# Side-chain swaps in a minibinder against a MerR family regulator

The target is a MerR family transcriptional regulator.

Target sequence: MITLDDLVHRHQRLTVTRIEAWIERGLLRPVDVQGAAQGGDLCCGFTPVDAARVSLLYELSEDLSFDDESLETVVDLIDQVHGLRHQIGTLAQAIAQQSEDVQRAIAAAVKTIEAGRR

Starting minibinder: RRRSSEDADEARRRLLREFLFDVLRELAEGPSRMLRSIRNGEPYDPEEDVEETMSRIRELLGALMRSAGVGDEDRESFERFADAMAEYYRLSP

The predicted pose of the binder on its target:
Amino acid sequence: MITLDDLVHRHQRLTVTRIEAWIERGLLRPVDVQGAAQGGDLCCGFTPVDAARVSLLYELSEDLSFDDESLETVVDLIDQVHGLRHQIGTLAQAIAQQSEDVQRAIAAAVKTIEAGRR
Amino acid sequence: RRRSSEDADEARRRLLREFLFDVLRELAEGPSRMLRSIRNGEPYDPEEDVEETMSRIRELLGALMRSAGVGDEDRESFERFADAMAEYYRLSP
């Protein structure tokens, strides 16, 4: 689990206020730590995926000068591409676990469907 | 020359945003390559595909930077962006 302080220290110009703004806009969704209560505030934890997302948001905002509204659009597109990659990768793994005959049948069926769509 | 500087900054931001969408298009080709590997019965290595995609993006960046006259410091920024994209893709569930 990565702390907010760890994230801030990874990037020279990143501030707590900036991260909080991203969380408010839904650009970043940290994991709440169940049962942790220090001073009444929830202890927020960040996964390695969350840390990589912070790095991406930082580069987009600091070096590419996107405002938060543009960030929302860009991040939504990135998330859609990632989702498609995950879905197709899962299918690819499932297909690769099948016999060679089944894999060939699937490939042949795809070609037939594509030819009918031309 | 505040107006002239502001116009140059706006043109630079527009170029960077256009490049971002070109990068997104290259990343979207990853799923298509995965599907083609399945159809052809070829082994597929997701890490190699990400590396190849990043290499293609860096080639596009180089060509764009040369045509637009953008300096090496801006190239470093775009390379950090590409690296952040790749790390995000590798670590996402």

All structures and binding outcomes described here are computed, and none is measured.

## Leu24Val

What happens when Leu24, in the binder's first helix, shrinks to valine? Predicted binding is about the same. Leucine rests against the target's Leu77 and Ile78, whereas valine only grazes Ile78 and Val81, so a snug fit here seems dispensable. The starting design remains the template, the best design so far, on which each new variant is built.

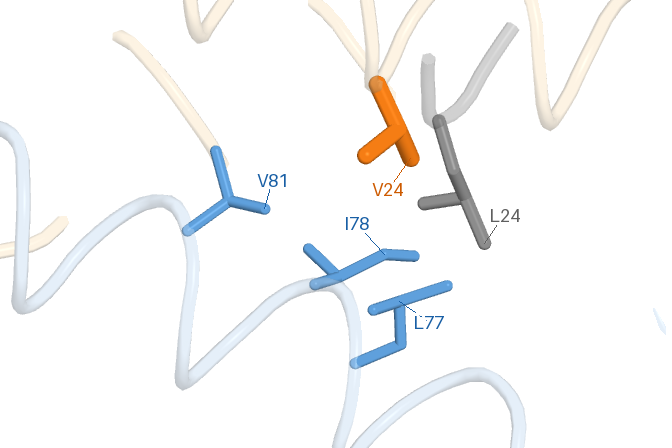
Leu24Val near the target's Leu77, Ile78 and Val81, with the old side chain in gray, the new one in orange and target residues in blue. Each close-up shows one of several predicted models, with close polar atoms joined by dashes; some don't hold up in repeat predictions, and the text doesn't count them.

## Ile38Leu

Does replacing Ile38 with leucine, later in the same helix, matter? The swap is predicted to be neutral, and the template keeps isoleucine. That residue touches the target's Ala92 and Ile95, while leucine retains only Ile95. Their similar size and hydrophobicity may make them interchangeable here.

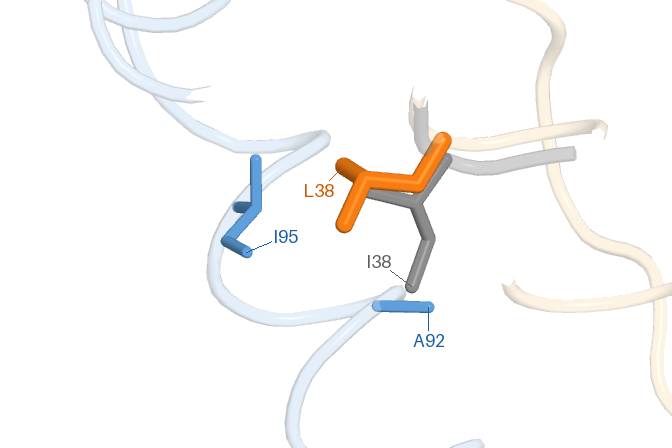
Ile38Leu beside the target's Ala92 and Ile95.

## Leu35Val

How does valine fare in place of the first helix's Leu35? This variant is a better predicted binder and becomes the template. Leucine hardly reaches the target's Ile88, but valine settles against it, and the binder's Tyr88 picks up the target's His82. The shorter side chain may let the helix sit more comfortably.

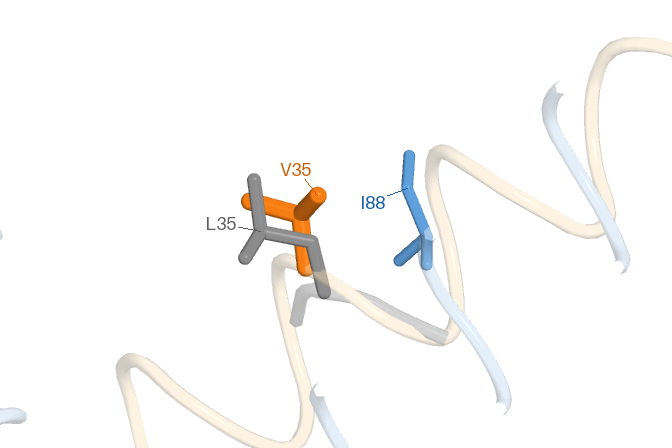
Leu35Val next to the target's Ile88.

## Leu24Tyr and Tyr88Phe

What if Leu24 in the first helix becomes tyrosine while Tyr88 in the third becomes phenylalanine? The pair is a predicted loss and is dropped. The model cannot place this binder reliably, so its new contacts are unknown.

In the template, Leu24 touches the target's Ile78. Tyr88 lies among the target's Ala52, Leu56, Ile78 and His82 and hydrogen bonds to Arg53 and Asp79. Phenylalanine lacks the hydroxyl for those bonds, and tyrosine could crowd position 24, but neither swap can be blamed individually.

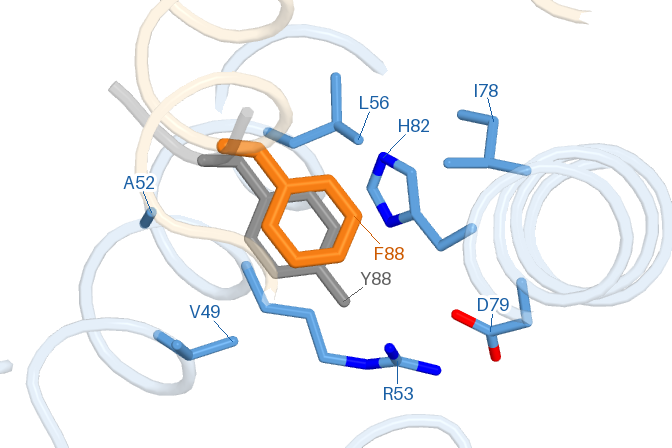
Tyr88Phe, one of the paired swaps, with target residues including Arg53, Leu56, Asp79 and His82.

## Leu20Phe

Is there anything to gain from phenylalanine at the first helix's Leu20? Predicted binding holds steady, and leucine stays. Leucine meets the target's Phe66 and Val74; the ring gives up Phe66, keeps Val74 and adds Leu60, Leu64 and Ile78. This hydrophobic patch appears to accommodate either side chain without rewarding the wider reach.

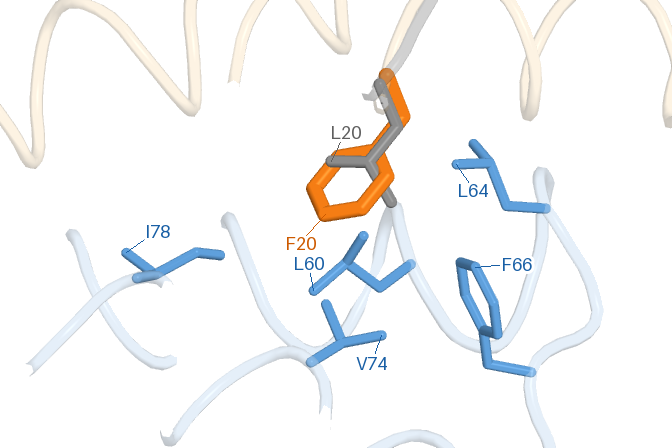
Leu20Phe among the target's Leu60, Leu64, Phe66, Val74 and Ile78.

## Leu91Phe

What does the same substitution do at Leu91, near the end of the third helix? It is predicted to destabilize the complex and is not kept. Both side chains lean on the target's Pro48 and Val49, so the contacts do not account for the loss.

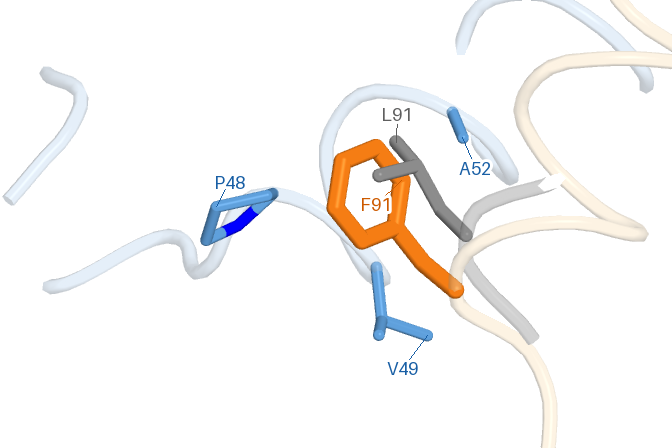
Leu91Phe by the target's Pro48, Val49 and Ala52.

## Pro93Leu

How does the binder respond when its terminal Pro93 becomes leucine? The result is a predicted gain, and Leu93 joins the template. Proline skims the target's His82, Arg85 and His86, and leucine skims only His86.

The new contacts form elsewhere: the binder's Tyr44 meets the target's Gly89 and Gln93, and the binder's Thr53 hydrogen bonds to the target's Arg85. Releasing proline's backbone constraint may allow a small repositioning.

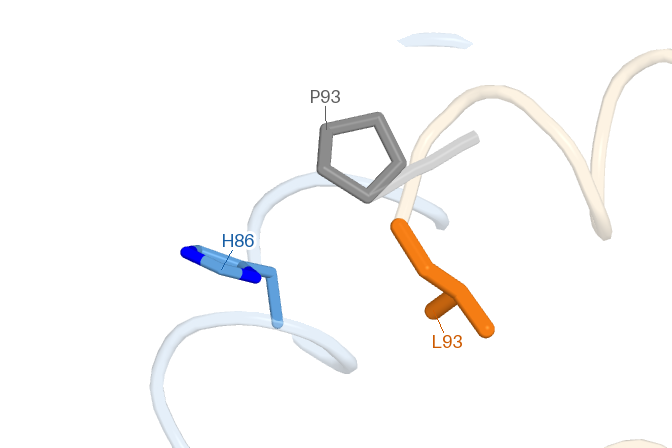
Pro93Leu near the target's His86.

## Tyr89Arg

Can arginine stand in for Tyr89 in the third helix? The variant is a much poorer predicted binder, so tyrosine stays. Tyrosine lies against the target's His82 and Arg85 and hydrogen bonds to the latter. Arginine keeps the His82 contact but loses that bond and brings its own positive charge close to Arg85, making repulsion a likely cause.

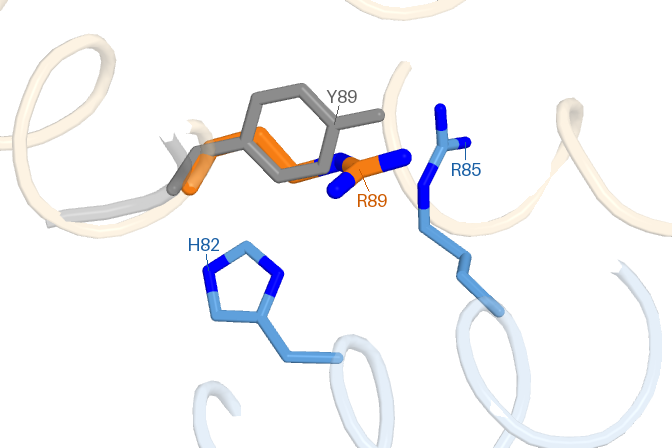
Tyr89Arg facing the target's His82 and Arg85.

## Arg12Tyr

What comes of turning Arg12, early in the first helix, into tyrosine? A predicted loss follows, and the template is unchanged. Arginine forms a salt bridge with the target's Asp63, while neutral tyrosine just brushes Asp63 and Leu64. The binder's Arg17 also loses its hold on the target's Leu64, suggesting that the charge pair helps position this end of the helix.

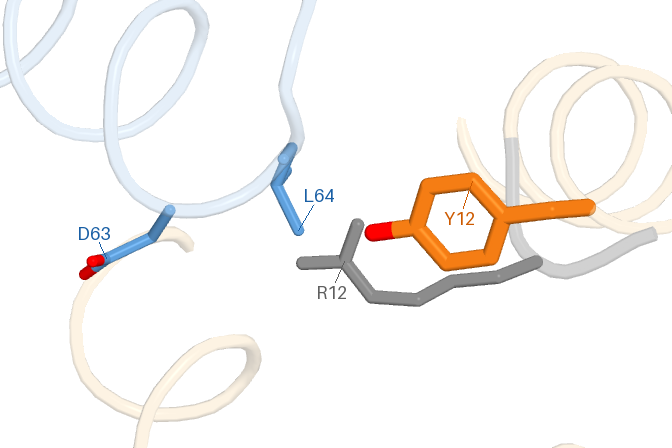
Arg12Tyr near the target's Asp63 and Leu64, with the old binder laid onto the new pose.

## Glu26Gln

Does it matter if the first helix's Glu26 becomes glutamine? The swap is predicted to destabilize the complex and is discarded. Glutamate has only a glancing contact with the target's Arg85, and glutamine has no lasting contact with the target. Charges act at a distance, so the acid may help offset Arg85 without forming a salt bridge.

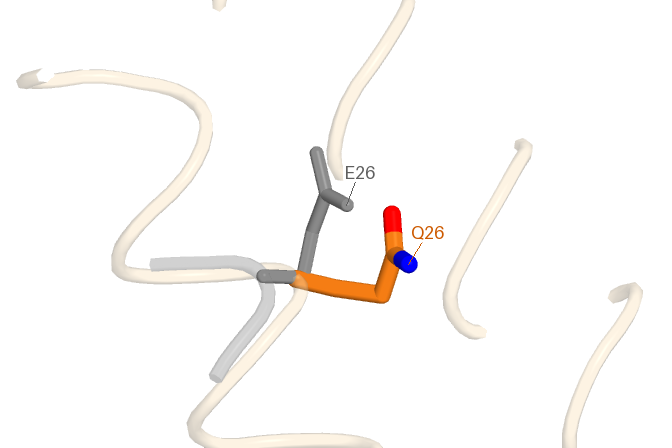
Glu26Gln, with no target residue close enough to be drawn.

## Arg17Phe

How does phenylalanine do at Arg17 in the first helix? It makes a poorer predicted binder, and arginine is retained. Arginine lies along the target's Leu64 and Phe66 and hydrogen bonds to the Leu64 backbone. The ring keeps only Phe66 and cannot donate that bond, which probably contributes to the loss. The salt bridge from the binder's Arg12 to the target's Asp63 also disappears.

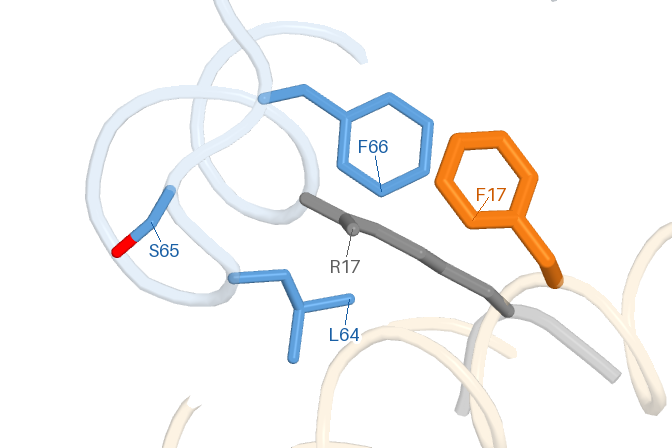
Arg17Phe beside the target's Leu64, Ser65 and Phe66.

## Phe81Leu

What happens when Phe81 in the third helix is trimmed to leucine? This is a large predicted gain, and the variant becomes the template. Phenylalanine touches the target's Leu60 and Leu64, and leucine touches only Leu64. Meanwhile, the binder's Leu24 and Ala28 both gain contact with the target's Val81. One reading is that the bulky ring keeps the first helix from seating fully.

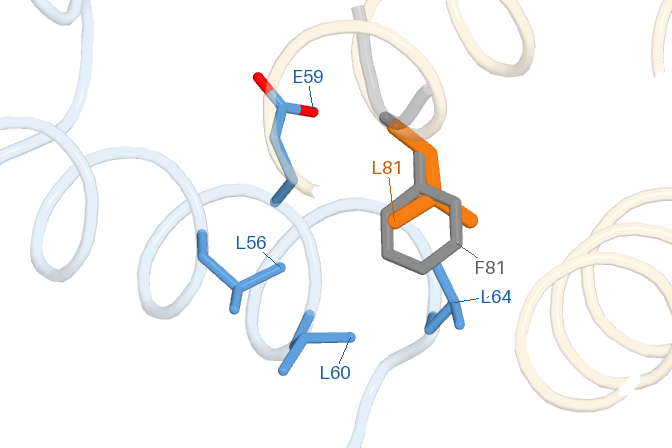
Phe81Leu with the target's Leu56, Glu59, Leu60 and Leu64.

## Asp9Arg

Does reversing the charge of Asp9, near the start of the first helix, have an effect? Predicted binding is essentially unchanged, and aspartate stays. Neither side chain makes a sustained contact with the target, which fits a position outside the interface.

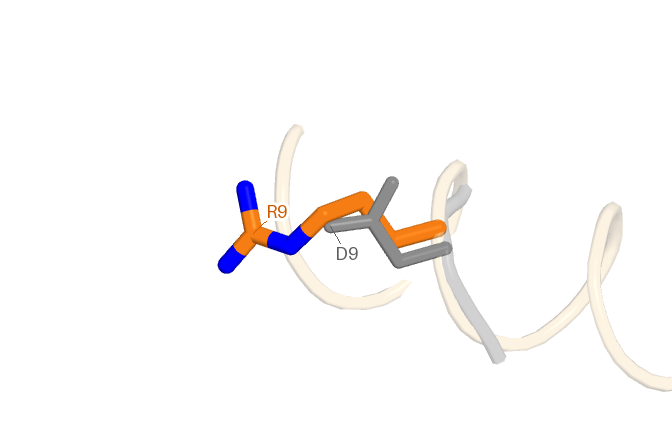
Asp9Arg, with no target residue near enough to show.

## Pro31Val and Arg39Ala

What do valine at Pro31 and alanine at Arg39, both in the first helix, do together? They are predicted to stabilize the complex, and both enter the template. Valine keeps proline's contact with the target's Arg85 and adds Leu84. Alanine still touches the target's Val110 but gives up arginine's contact with Lys111 and its salt bridge to Glu114. The binder's Ser92 also gains a hydrogen bond to the target's His82.

Removing a proline may regularize the helix, and alanine suits helices well, but the contribution of each swap is unknown.

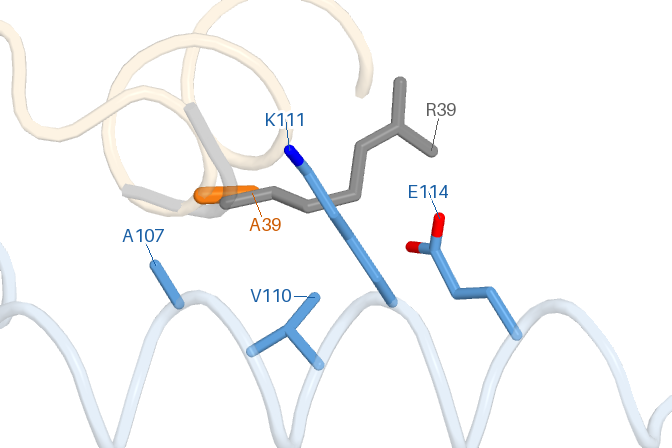
Arg39Ala, one of the paired swaps, near the target's Ala107, Val110, Lys111 and Glu114.

## Val35Trp

How does the first helix take tryptophan in place of Val35? The variant is about as good a predicted binder as the template, which keeps valine. In this template valine only grazes the target's Ile88 and Glu114, while tryptophan presses against both and reaches Val110. Since a large ring does as well as valine, small size alone cannot explain valine's earlier advantage over leucine.

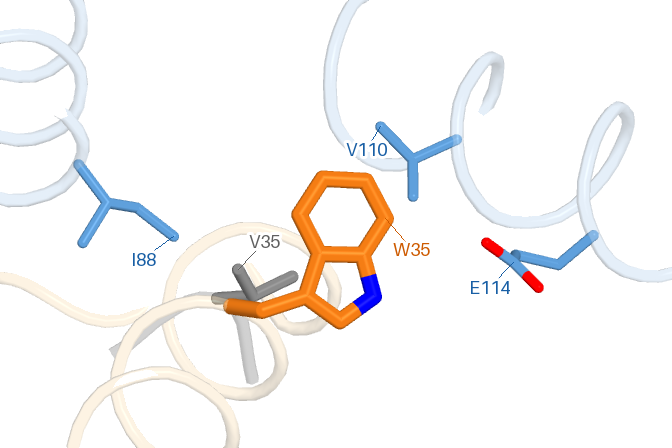
Val35Trp alongside the target's Ile88, Val110 and Glu114.

## Ser92Ile

What if Ser92, at the end of the third helix, becomes isoleucine? The swap is predicted to destabilize the complex severely and is left behind. Serine hydrogen bonds to the target's His82, whereas isoleucine can only rest against it. The binder's Leu24 also slips off the target's Leu77 and Val81, so the added bulk may disturb the fit well beyond the lost bond.

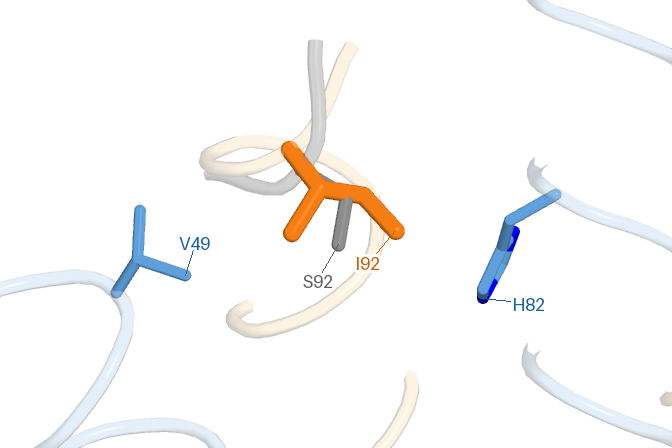
Ser92Ile near the target's Val49 and His82.

## Met85Gln

Can polar glutamine replace Met85 in the third helix? There is no clear predicted gain or loss, and methionine stays. It nestles against the target's Leu56 and Ile78, while glutamine scarcely meets Leu56. The binder's Leu27 gains a contact with the target's Arg85, which might compensate.

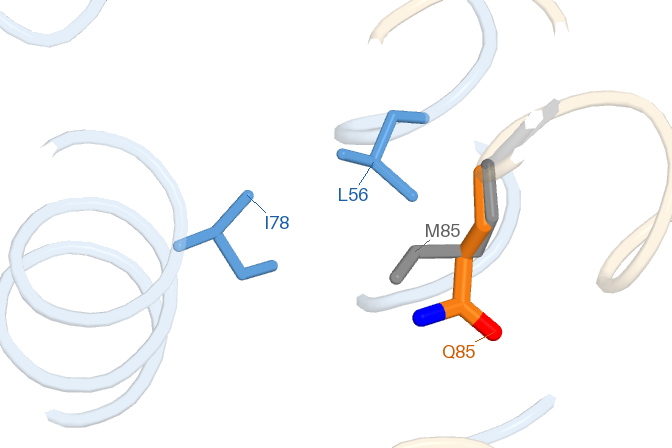
Met85Gln by the target's Leu56 and Ile78.

## Glu26Arg

What does arginine do at the first helix's Glu26? It brings a large predicted loss, so glutamate remains. Glutamate's faint contact with the target's Arg85 goes, arginine finds no stable partner on the target, and the binder's Tyr44 leaves the target's Gly89 and Ala92. Neutralizing this position hurts and reversing its charge hurts more, a pattern consistent with an electrostatic role.

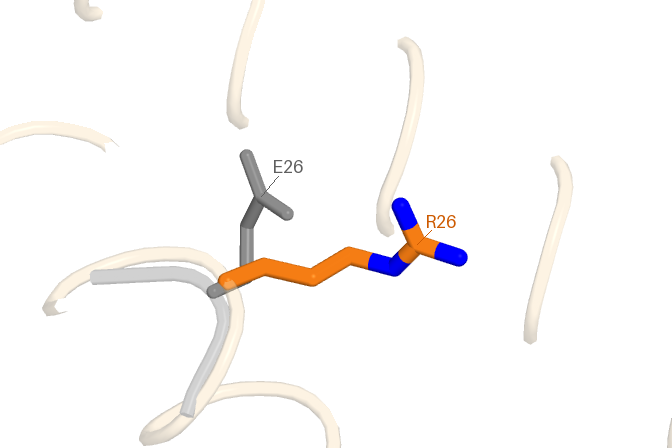
Glu26Arg, with no target residue within drawing range.

## Glu87Asn

How does asparagine compare with Glu87 in the third helix? Predicted binding stays level, and the swap is not adopted. Both residues sit at the margin of the target's Ala52. The hydrogen bond from the binder's Ser92 to the target's His82 disappears without a clear cost, hinting that bulk matters in the Ser92Ile result.

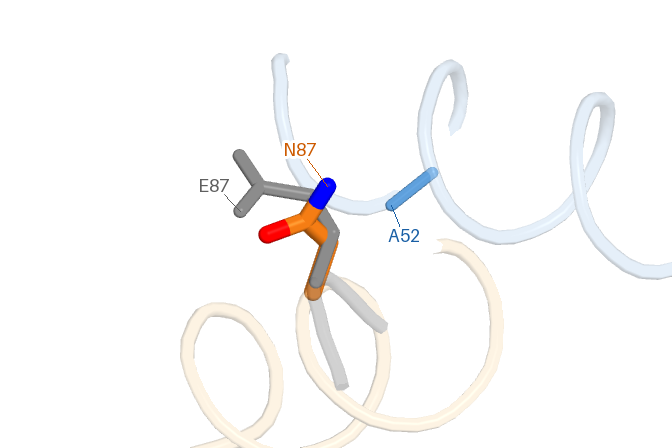
Glu87Asn next to the target's Ala52.

## The best design

The best design carries Pro31Val, Leu35Val, Arg39Ala, Phe81Leu and Pro93Leu. It is a far better predicted binder than the starting design, and its interface is modelled with confidence.

Final sequence: RRRSSEDADEARRRLLREFLFDVLRELAEGVSRMVRSIANGEPYDPEEDVEETMSRIRELLGALMRSAGVGDEDRESFERLADAMAEYYRLSL

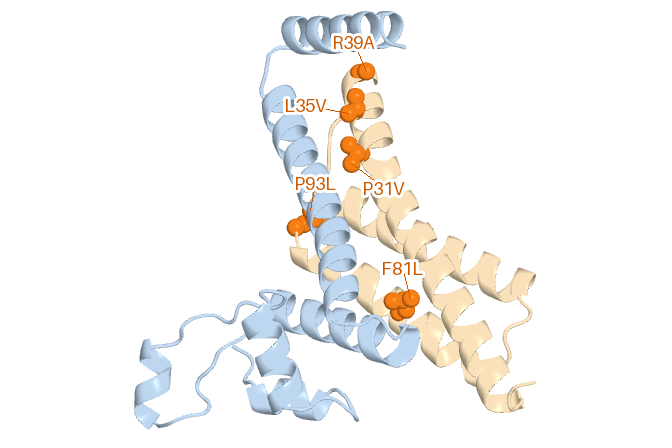
The whole final complex, with the target in pale blue, the binder in pale orange and side chains that differ from the start as orange spheres.

## What this target wants from a binder

The predictions favor modest hydrophobic side chains along the target's nonpolar surface. The binder's Leu16, Leu20 and Leu81 gather around the target's Leu64, while the binder's Leu24, Ala28, Val31 and Met34 follow the target helix from Leu77 to Ile88. Leucine is preferred to phenylalanine at binder positions 81 and 91, and extra bulk earns nothing at 20 or over valine at 35. Valine at 31 with alanine at 39 is favored as a pair, and leucine beats proline at 93.

The polar positions appear more demanding. Near the target's Asp63 and Leu64, the predictions favor arginine at binder positions 12 and 17, and the binder's Arg80 bridges to the target's Glu59 and Asp63. The binder's Tyr88 hydrogen bonds to the target's Arg53 and Asp79, so it is prudent to keep, although its role is not tested alone.

Around the target's His82 and Arg85, the predictions favor tyrosine at binder position 89, a small residue such as serine at 92 and an acid at 26, with the binder's Asp49 and Thr53 also engaging Arg85. The clearest things to avoid are a positive charge at binder position 26 or 89 and a bulky, branched side chain at 92.